The target was an SGNH/GDSL hydrolase family protein from Actinomycetes, possibly a single domain of it.

Target sequence: MIRRAHDHGLQALGATILPFEGDSLGFYTPEREAARQALNRWIRTSGAYDGVVDFDAAVRDPQHPGRLLAAYDSGDGLHPNDAGMAAMAQAFPLKLLRR

Starting nanobody, numbered sequentially along the chain: EVQLVESGGGLVQPGGSLRLSCAASGRTFSTYNMAWFRQAPGQEREFVAGISRSGYFTLYADSVRGRFTNSRDNSKNTLYLQMNSLRAEDTAVYYCAALGGDDVRRTLEAENMDYWGQGTLVTVSS

Computed backbone of the complex, before any changes:
Amino acid sequence: MIRRAHDHGLQALGATILPFEGDSLGFYTPEREAARQALNRWIRTSGAYDGVVDFDAAVRDPQHPGRLLAAYDSGDGLHPNDAGMAAMAQAFPLKLLRR
Amino acid sequence: EVQLVESGGGLVQPGGSLRLSCAASGRTFSTYNMAWFRQAPGQEREFVAGISRSGYFTLYADSVRGRFTNSRDNSKNTLYLQMNSLRAEDTAVYYCAALGGDDVRRTLEAENMDYWGQGTLVTVSS
Repeated sequence: MIRRAHDHGLQALGATILPFEGDSLGFYTPEREAARQALNRWIRTSGAYDGVVDFDAAVRDPQHPGRLLAAYDSGDGLHPNDAGMAAMAQAFPLKLLRR
Repeated sequence: EVQLVESGGGLVQPGGSLRLSCAASGRTFSTYNMAWFRQAPGQEREFVAGISRSGYFTLYADSVRGRFTNSRDNSKNTLYLQMNSLRAEDTAVYYCAALGGDDVRRTLEAENMDYWGQGTLVTVSS
């Protein structure tokens, strides 16, 4: 068997940007949400990356996509809690990248 | 074990689009990492696209990134491959394949895949 040394695992990866509506620091604006969504669409579909990890989809509230799922929110509308970090870790199985 | 059945192949002009589906039955679909492979006549099967069991991680061969998008719907036990901007070189039999959940940390390479569909033919006419 010819070993393809980690040539698949050395490729460029993109990650989507997490939601922050309701953040306690006041960073959210409708314009920043529109920018986040545009960047995430580009990350998912542009072909710039060999692989994409969709952290946004993994931790967002499906009923309110600009917000973290409440169960994953550390309480500040911005940082995931331990459950949210575990969901992000499961969204990105590192061994699928390596050879 | 899981049984995999591909559909959606056909004849298309260059620049056209097709959407392939892979219906899974048997064991729980949501526990498998999935991949698409293709095989042209006289060639070895080559990796096209991969997707993690959650659907949140996707991976593409260089030859298809930006043109192909894979996705899954675990509630329907179905894997999809949206193929846009098709070229003659995309002509092949396309296979879906599954890598079992309980030993999943291996790469999405053909020799690692546990289950294979029978394939669906995609022909891109020049």

All structures and all statements about binding came from computed predictions of the interface, and none from measurement.

The first variant carried Phe57Trp in the binder's CDR2. The starting design had no reliable pose, so no contacts could be assigned to Phe57. The predicted effect was negative. The larger ring did not settle the pose, leaving no contacts to explain the decline.

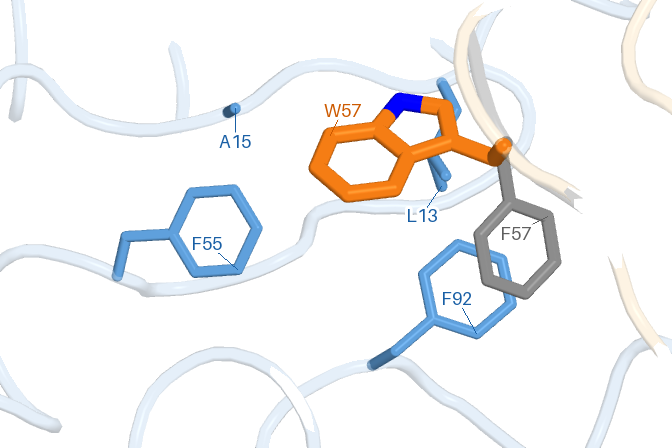
Phe57Trp near target Leu13, Ala15, Phe55 and Phe92, with the old binder laid onto the new pose; close-ups show the old side chain in gray, the new one in orange and target residues in blue. The close-ups each come from a single predicted structure, whose polar contacts are dashed; the text follows the consensus of the predictions, so the two can differ.

Tyr56Gly removed the neighboring CDR2 side chain, whose partners were equally uncertain. This swap was computed to be unfavorable. The pose remained unresolved, although glycine may have cost both packing surface and loop rigidity.

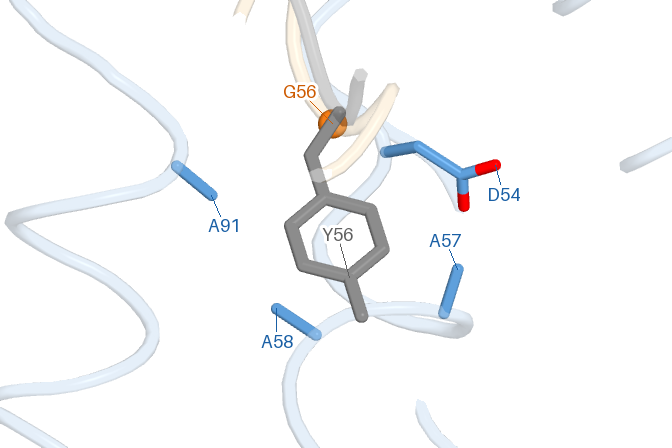
Tyr56Gly beside target Asp54, Ala57, Ala58 and Ala91.

In CDR3, Arg105Asn replaced a long, charged residue of unknown contacts with a short, neutral one. It was predicted to be harmless but brought no gain. The binder still lacked a dependable placement, and the starting design remained the incumbent.

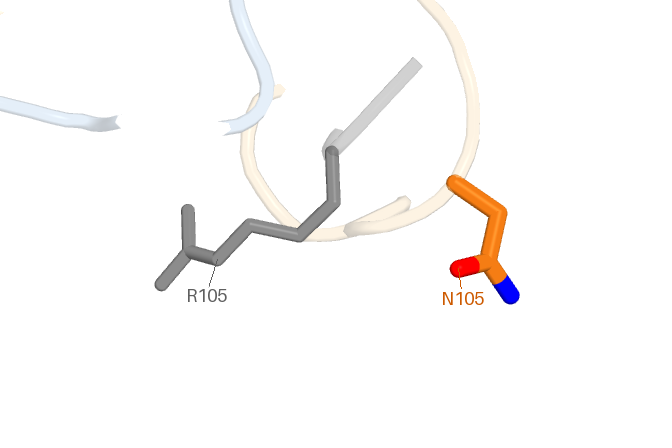
Arg105Asn, with the old binder laid onto the new pose and no target residue close enough to be drawn.

Thr58Met changed another CDR2 residue with no assignable partners. The modelled interface improved, and this variant became the incumbent. In the pose that emerged, Met58 packed against Val52 in a target strand and formed a backbone-to-backbone hydrogen bond with it. Threonine could make the same bond, so the advantage probably came from the longer, nonpolar side chain stabilizing that pairing.

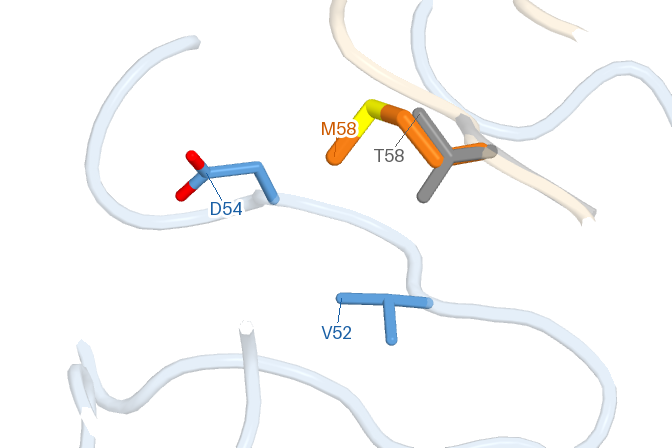
Thr58Met beside target Val52 and Asp54.

Val104Thr added polarity to a CDR3 residue that rested against target Lys95. The modelled interface was essentially unchanged, and the swap was not kept. Threonine made the same contact, which suggested that the similar shape mattered more than the hydroxyl.

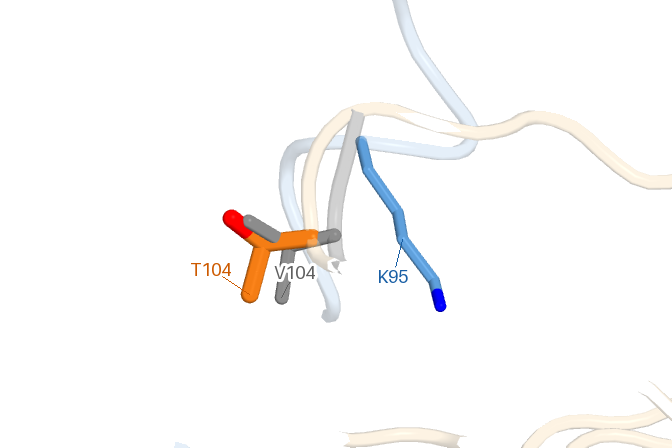
Val104Thr beside target Lys95.

The next variant combined Tyr56Ile + Leu108Met + Glu109Trp. In the incumbent, Tyr56 shared a backbone hydrogen bond with target Asp54 and lay against the helical Ala57, Ala58 and Ala91. In CDR3, Leu108 touched target Leu96, while Glu109 had no consistent partner. The predicted effect was strongly negative. The binder lost its defined pose. Isoleucine, which branches close to the backbone, may have fitted the alanine patch poorly, but no single swap could be blamed.

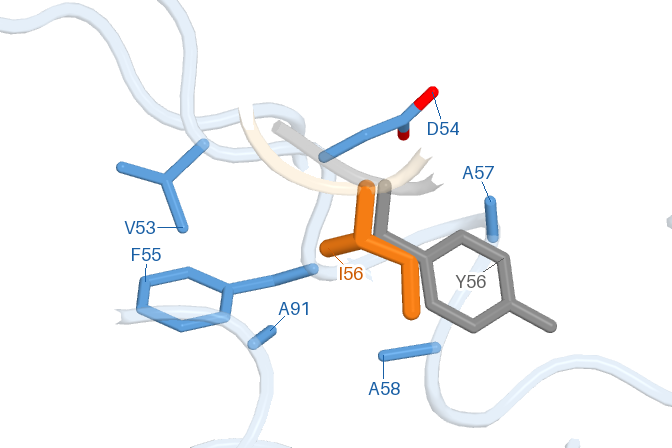
Tyr56Ile among target Val53, Asp54, Phe55, Ala57, Ala58 and Ala91.

Asn33Leu + Tyr56Met + Leu108Ala altered the residue on the alanine patch together with Asn33 of CDR1 and Leu108, both of which touched target Leu96. The set was computed to be about neutral and was not adopted. Met56 preserved the backbone bond and the alanine packing, whereas Leu33 and Ala108 made no lasting contact. The pose shifted, moving binder Phe57 from target Pro93 and Leu97 to Gly51. Framework Arg65 traded its salt bridge with target Asp50 for hydrogen bonds to the backbone of Ala48 and Tyr49. A flexible, nonpolar residue thus seemed tolerable at 56, although gains and losses may have cancelled.

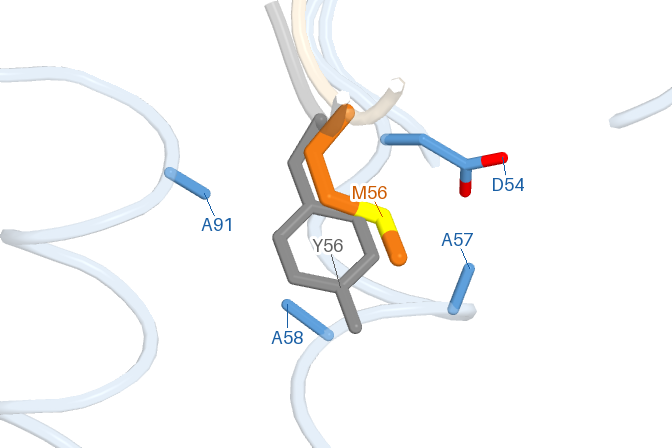
Tyr56Met beside target Asp54, Ala57, Ala58 and Ala91.

Tyr56Arg + Leu108Phe + Glu109Asp again changed the binder's residue on the alanines, its Leu96 contact and the unengaged glutamate. The modelled interface deteriorated sharply. No reliable pose survived. A charged group on nonpolar surface was a plausible cause, though the CDR3 swaps could have contributed.

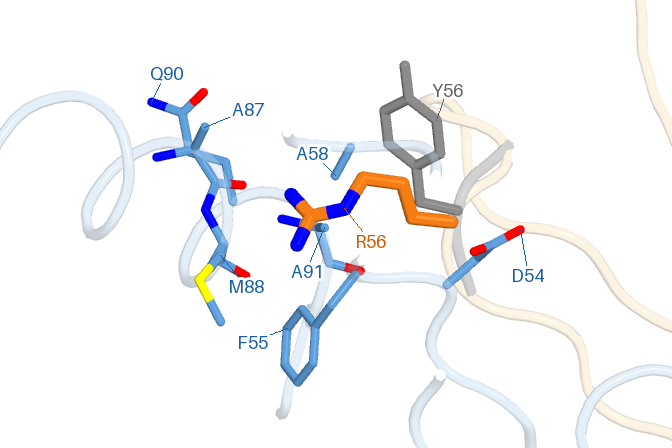
Tyr56Arg, with the variant laid onto the earlier design's pose, near target Asp54, Phe55, Ala58, Ala87, Met88, Gln90 and Ala91.

Tyr56Asp changed only the residue that covered the alanines and paired with the backbone of target Asp54. It was predicted to be very harmful. The pose again became indeterminate, this time through a single swap. Aspartate probably offered too little nonpolar surface while bringing a negative charge close to Asp54.

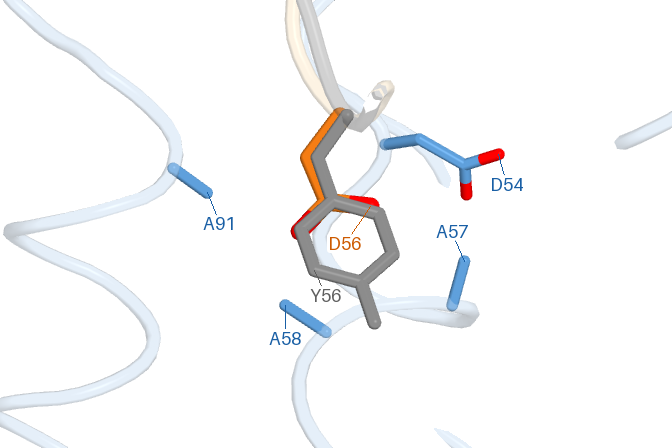
Tyr56Asp beside target Asp54, Ala57, Ala58 and Ala91.

Tyr56Phe + Leu59Ile + Leu108Lys followed. Besides Tyr56 on the alanines and Leu108 on target Leu96, it involved CDR2 Leu59, which only grazed target Asp50, Gly51, Leu96 and Leu97. The predicted effect was strongly positive, and all three swaps passed into the incumbent. Phe56 retained the contacts of tyrosine, Ile59 brushed Asp50 and Gly51, and Lys108 had no stable partner.

The pose also shifted. Binder Phe57 left target Pro93 and Leu97 for Gly51, and binder Asn33 lost Leu96. Arg65 gained packing against target Asp50 and a hydrogen bond to the Ala48 backbone. A ring without a hydroxyl may have suited the alanines better, but this variant could not apportion the credit.

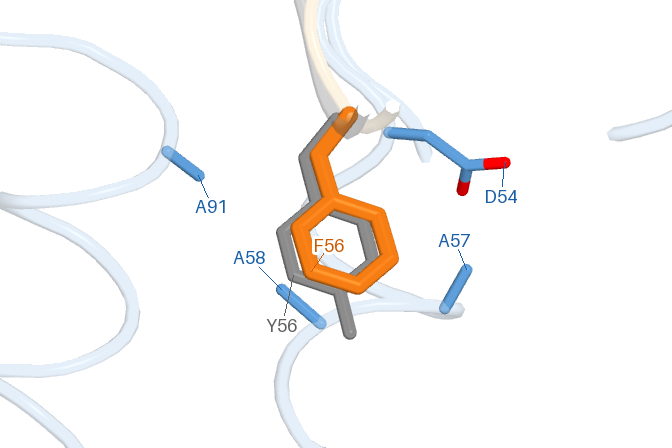
Tyr56Phe beside target Asp54, Ala57, Ala58 and Ala91.

Arg105Leu replaced a CDR3 arginine that lay against target Leu96 in the incumbent. The swap was computed to be favorable and was carried forward. Leu105 packed against target His8 and Leu10 instead. Binder Phe57 moved off Gly51 and regained Pro93, Met58 packed against Val52 again, and the salt bridge to target Lys95 passed from binder Asp102 to Asp103. Leucine probably suited the largely nonpolar surface around Leu10, and removing a positive charge near Lys95 may also have helped.

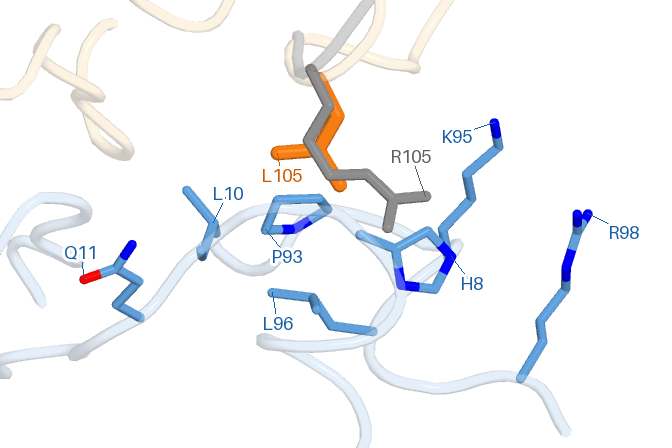
Arg105Leu near target His8, Leu10, Gln11, Pro93, Lys95, Leu96 and Arg98.

Phe56Tyr restored the hydroxyl to the ring that covered the alanines and whose backbone bonded to target Asp54. The modelled interface deteriorated. Tyr56 made the same contacts, so these did not explain the difference, although an unpartnered hydroxyl near nonpolar surface could carry a cost. The reversal showed that phenylalanine itself was preferred in this background.

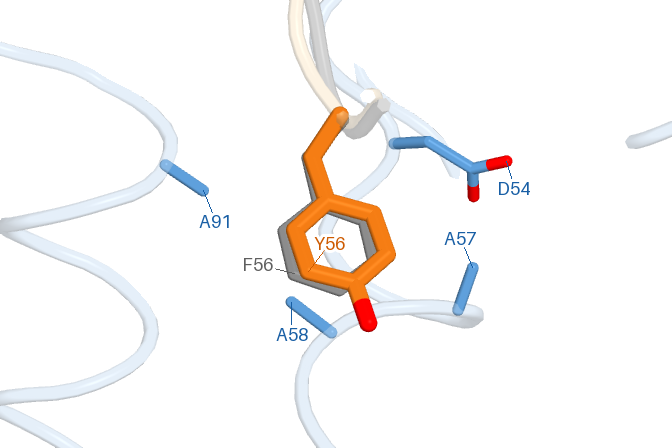
Phe56Tyr beside target Asp54, Ala57, Ala58 and Ala91.

Glu109His changed a CDR3 residue with no persistent target contact. It was predicted to be harmless, without benefit, and the incumbent stood. Histidine was also unengaged, consistent with a position outside the interface.

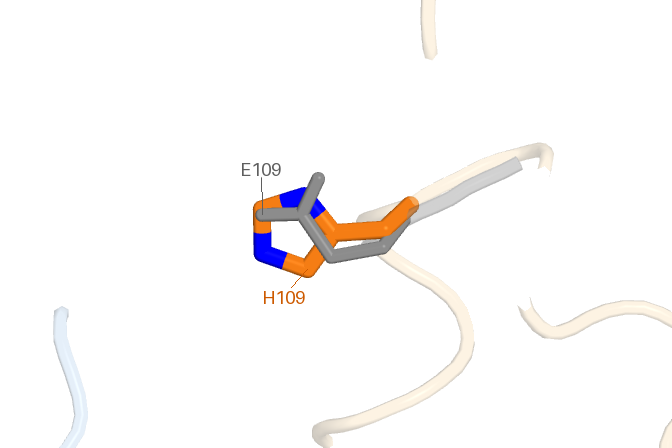
Glu109His, with no target residue close enough to be drawn.

Phe57Tyr added a hydroxyl to the CDR2 ring that nestled among target Leu10, Leu13, Val52, Val53 and Pro93. This swap was computed to be highly unfavorable. Tyr57 kept the valines and the proline but lost both leucines. Binder Leu105 also came away from target His8 and Leu10, and Arg65 from Tyr49. The hydrophobic pocket apparently had little room for extra bulk or a polar tip, in line with the earlier decline on tryptophan.

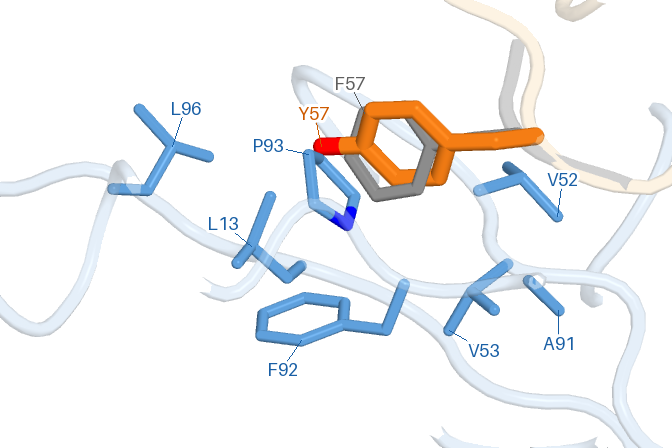
Phe57Tyr among target Leu13, Val52, Val53, Ala91, Phe92, Pro93 and Leu96.

Phe56Trp enlarged the ring lying on the target's alanine patch. Its predicted effect was negative. Trp56 maintained that packing and the backbone bond to Asp54, but binder Met58 no longer packed against target Val52. The bulkier ring may have disturbed the neighboring strand pairing.

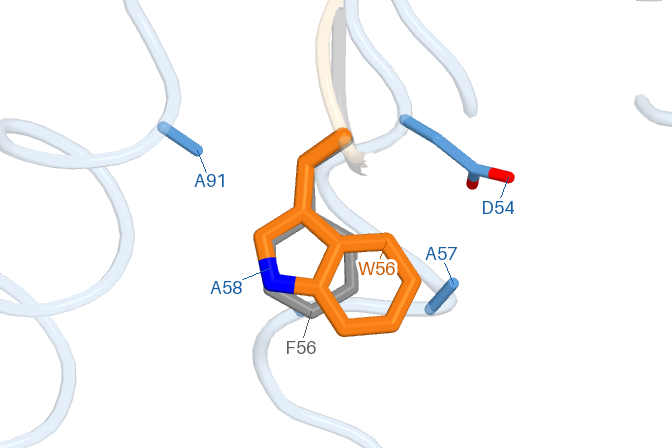
Phe56Trp beside target Asp54, Ala57, Ala58 and Ala91.

Ser54Thr added a methyl group to a CDR2 residue that had no regular partner on the target. The modelled interface neither improved nor deteriorated appreciably, and the swap was dropped. Threonine likewise stayed clear of the target, probably leaving the methyl nothing to act on.

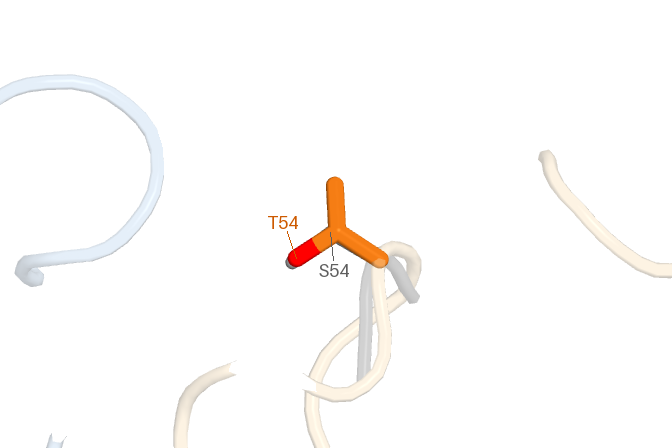
Ser54Thr, with no target residue close enough to be drawn.

The best design overall carried Tyr56Phe + Thr58Met + Leu59Ile + Arg105Leu + Leu108Lys. Its modelled interface was greatly improved over the start, though predicted with only moderate confidence.

Final sequence: EVQLVESGGGLVQPGGSLRLSCAASGRTFSTYNMAWFRQAPGQEREFVAGISRSGFFMIYADSVRGRFTNSRDNSKNTLYLQMNSLRAEDTAVYYCAALGGDDVLRTKEAENMDYWGQGTLVTVSS

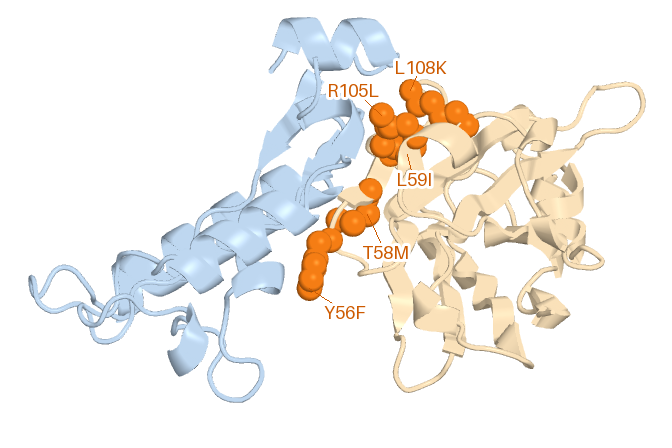
The whole final complex, with the target in pale blue, the binder in pale orange and the side chains that differ from the start as orange spheres.

The predictions favored a binder that ran CDR2 and the adjoining framework along the edge of a target strand, with backbone hydrogen bonds from Phe56, Met58 and Tyr60 to target Asp54, Val52 and Asp50, respectively. Nonpolar side chains completed this core. Phenylalanine was preferred at 56, over the alanines, and at 57, in the pocket formed by Leu10, Leu13, Val52, Val53 and Pro93. Methionine was favored at 58 against Val52, and leucine at 105 against His8 and Leu10, with Ile59 also reaching Leu10.

Polar contacts lined the rim, although their individual value was not isolated. Binder Arg65 bonded to the backbone of target Gly47 and Ala48, Lys108 bonded to that of Gly9, and Asp103 formed a salt bridge with Lys95. Binder Asp62 remained near the like charge of target Asp50, a possible weakness that went untested. The single swaps tried at binder positions 54, 104 and 109 made little difference. Above all, the predictions argued against charge or a missing side chain at 56, and against a hydroxyl or a larger ring on either phenylalanine.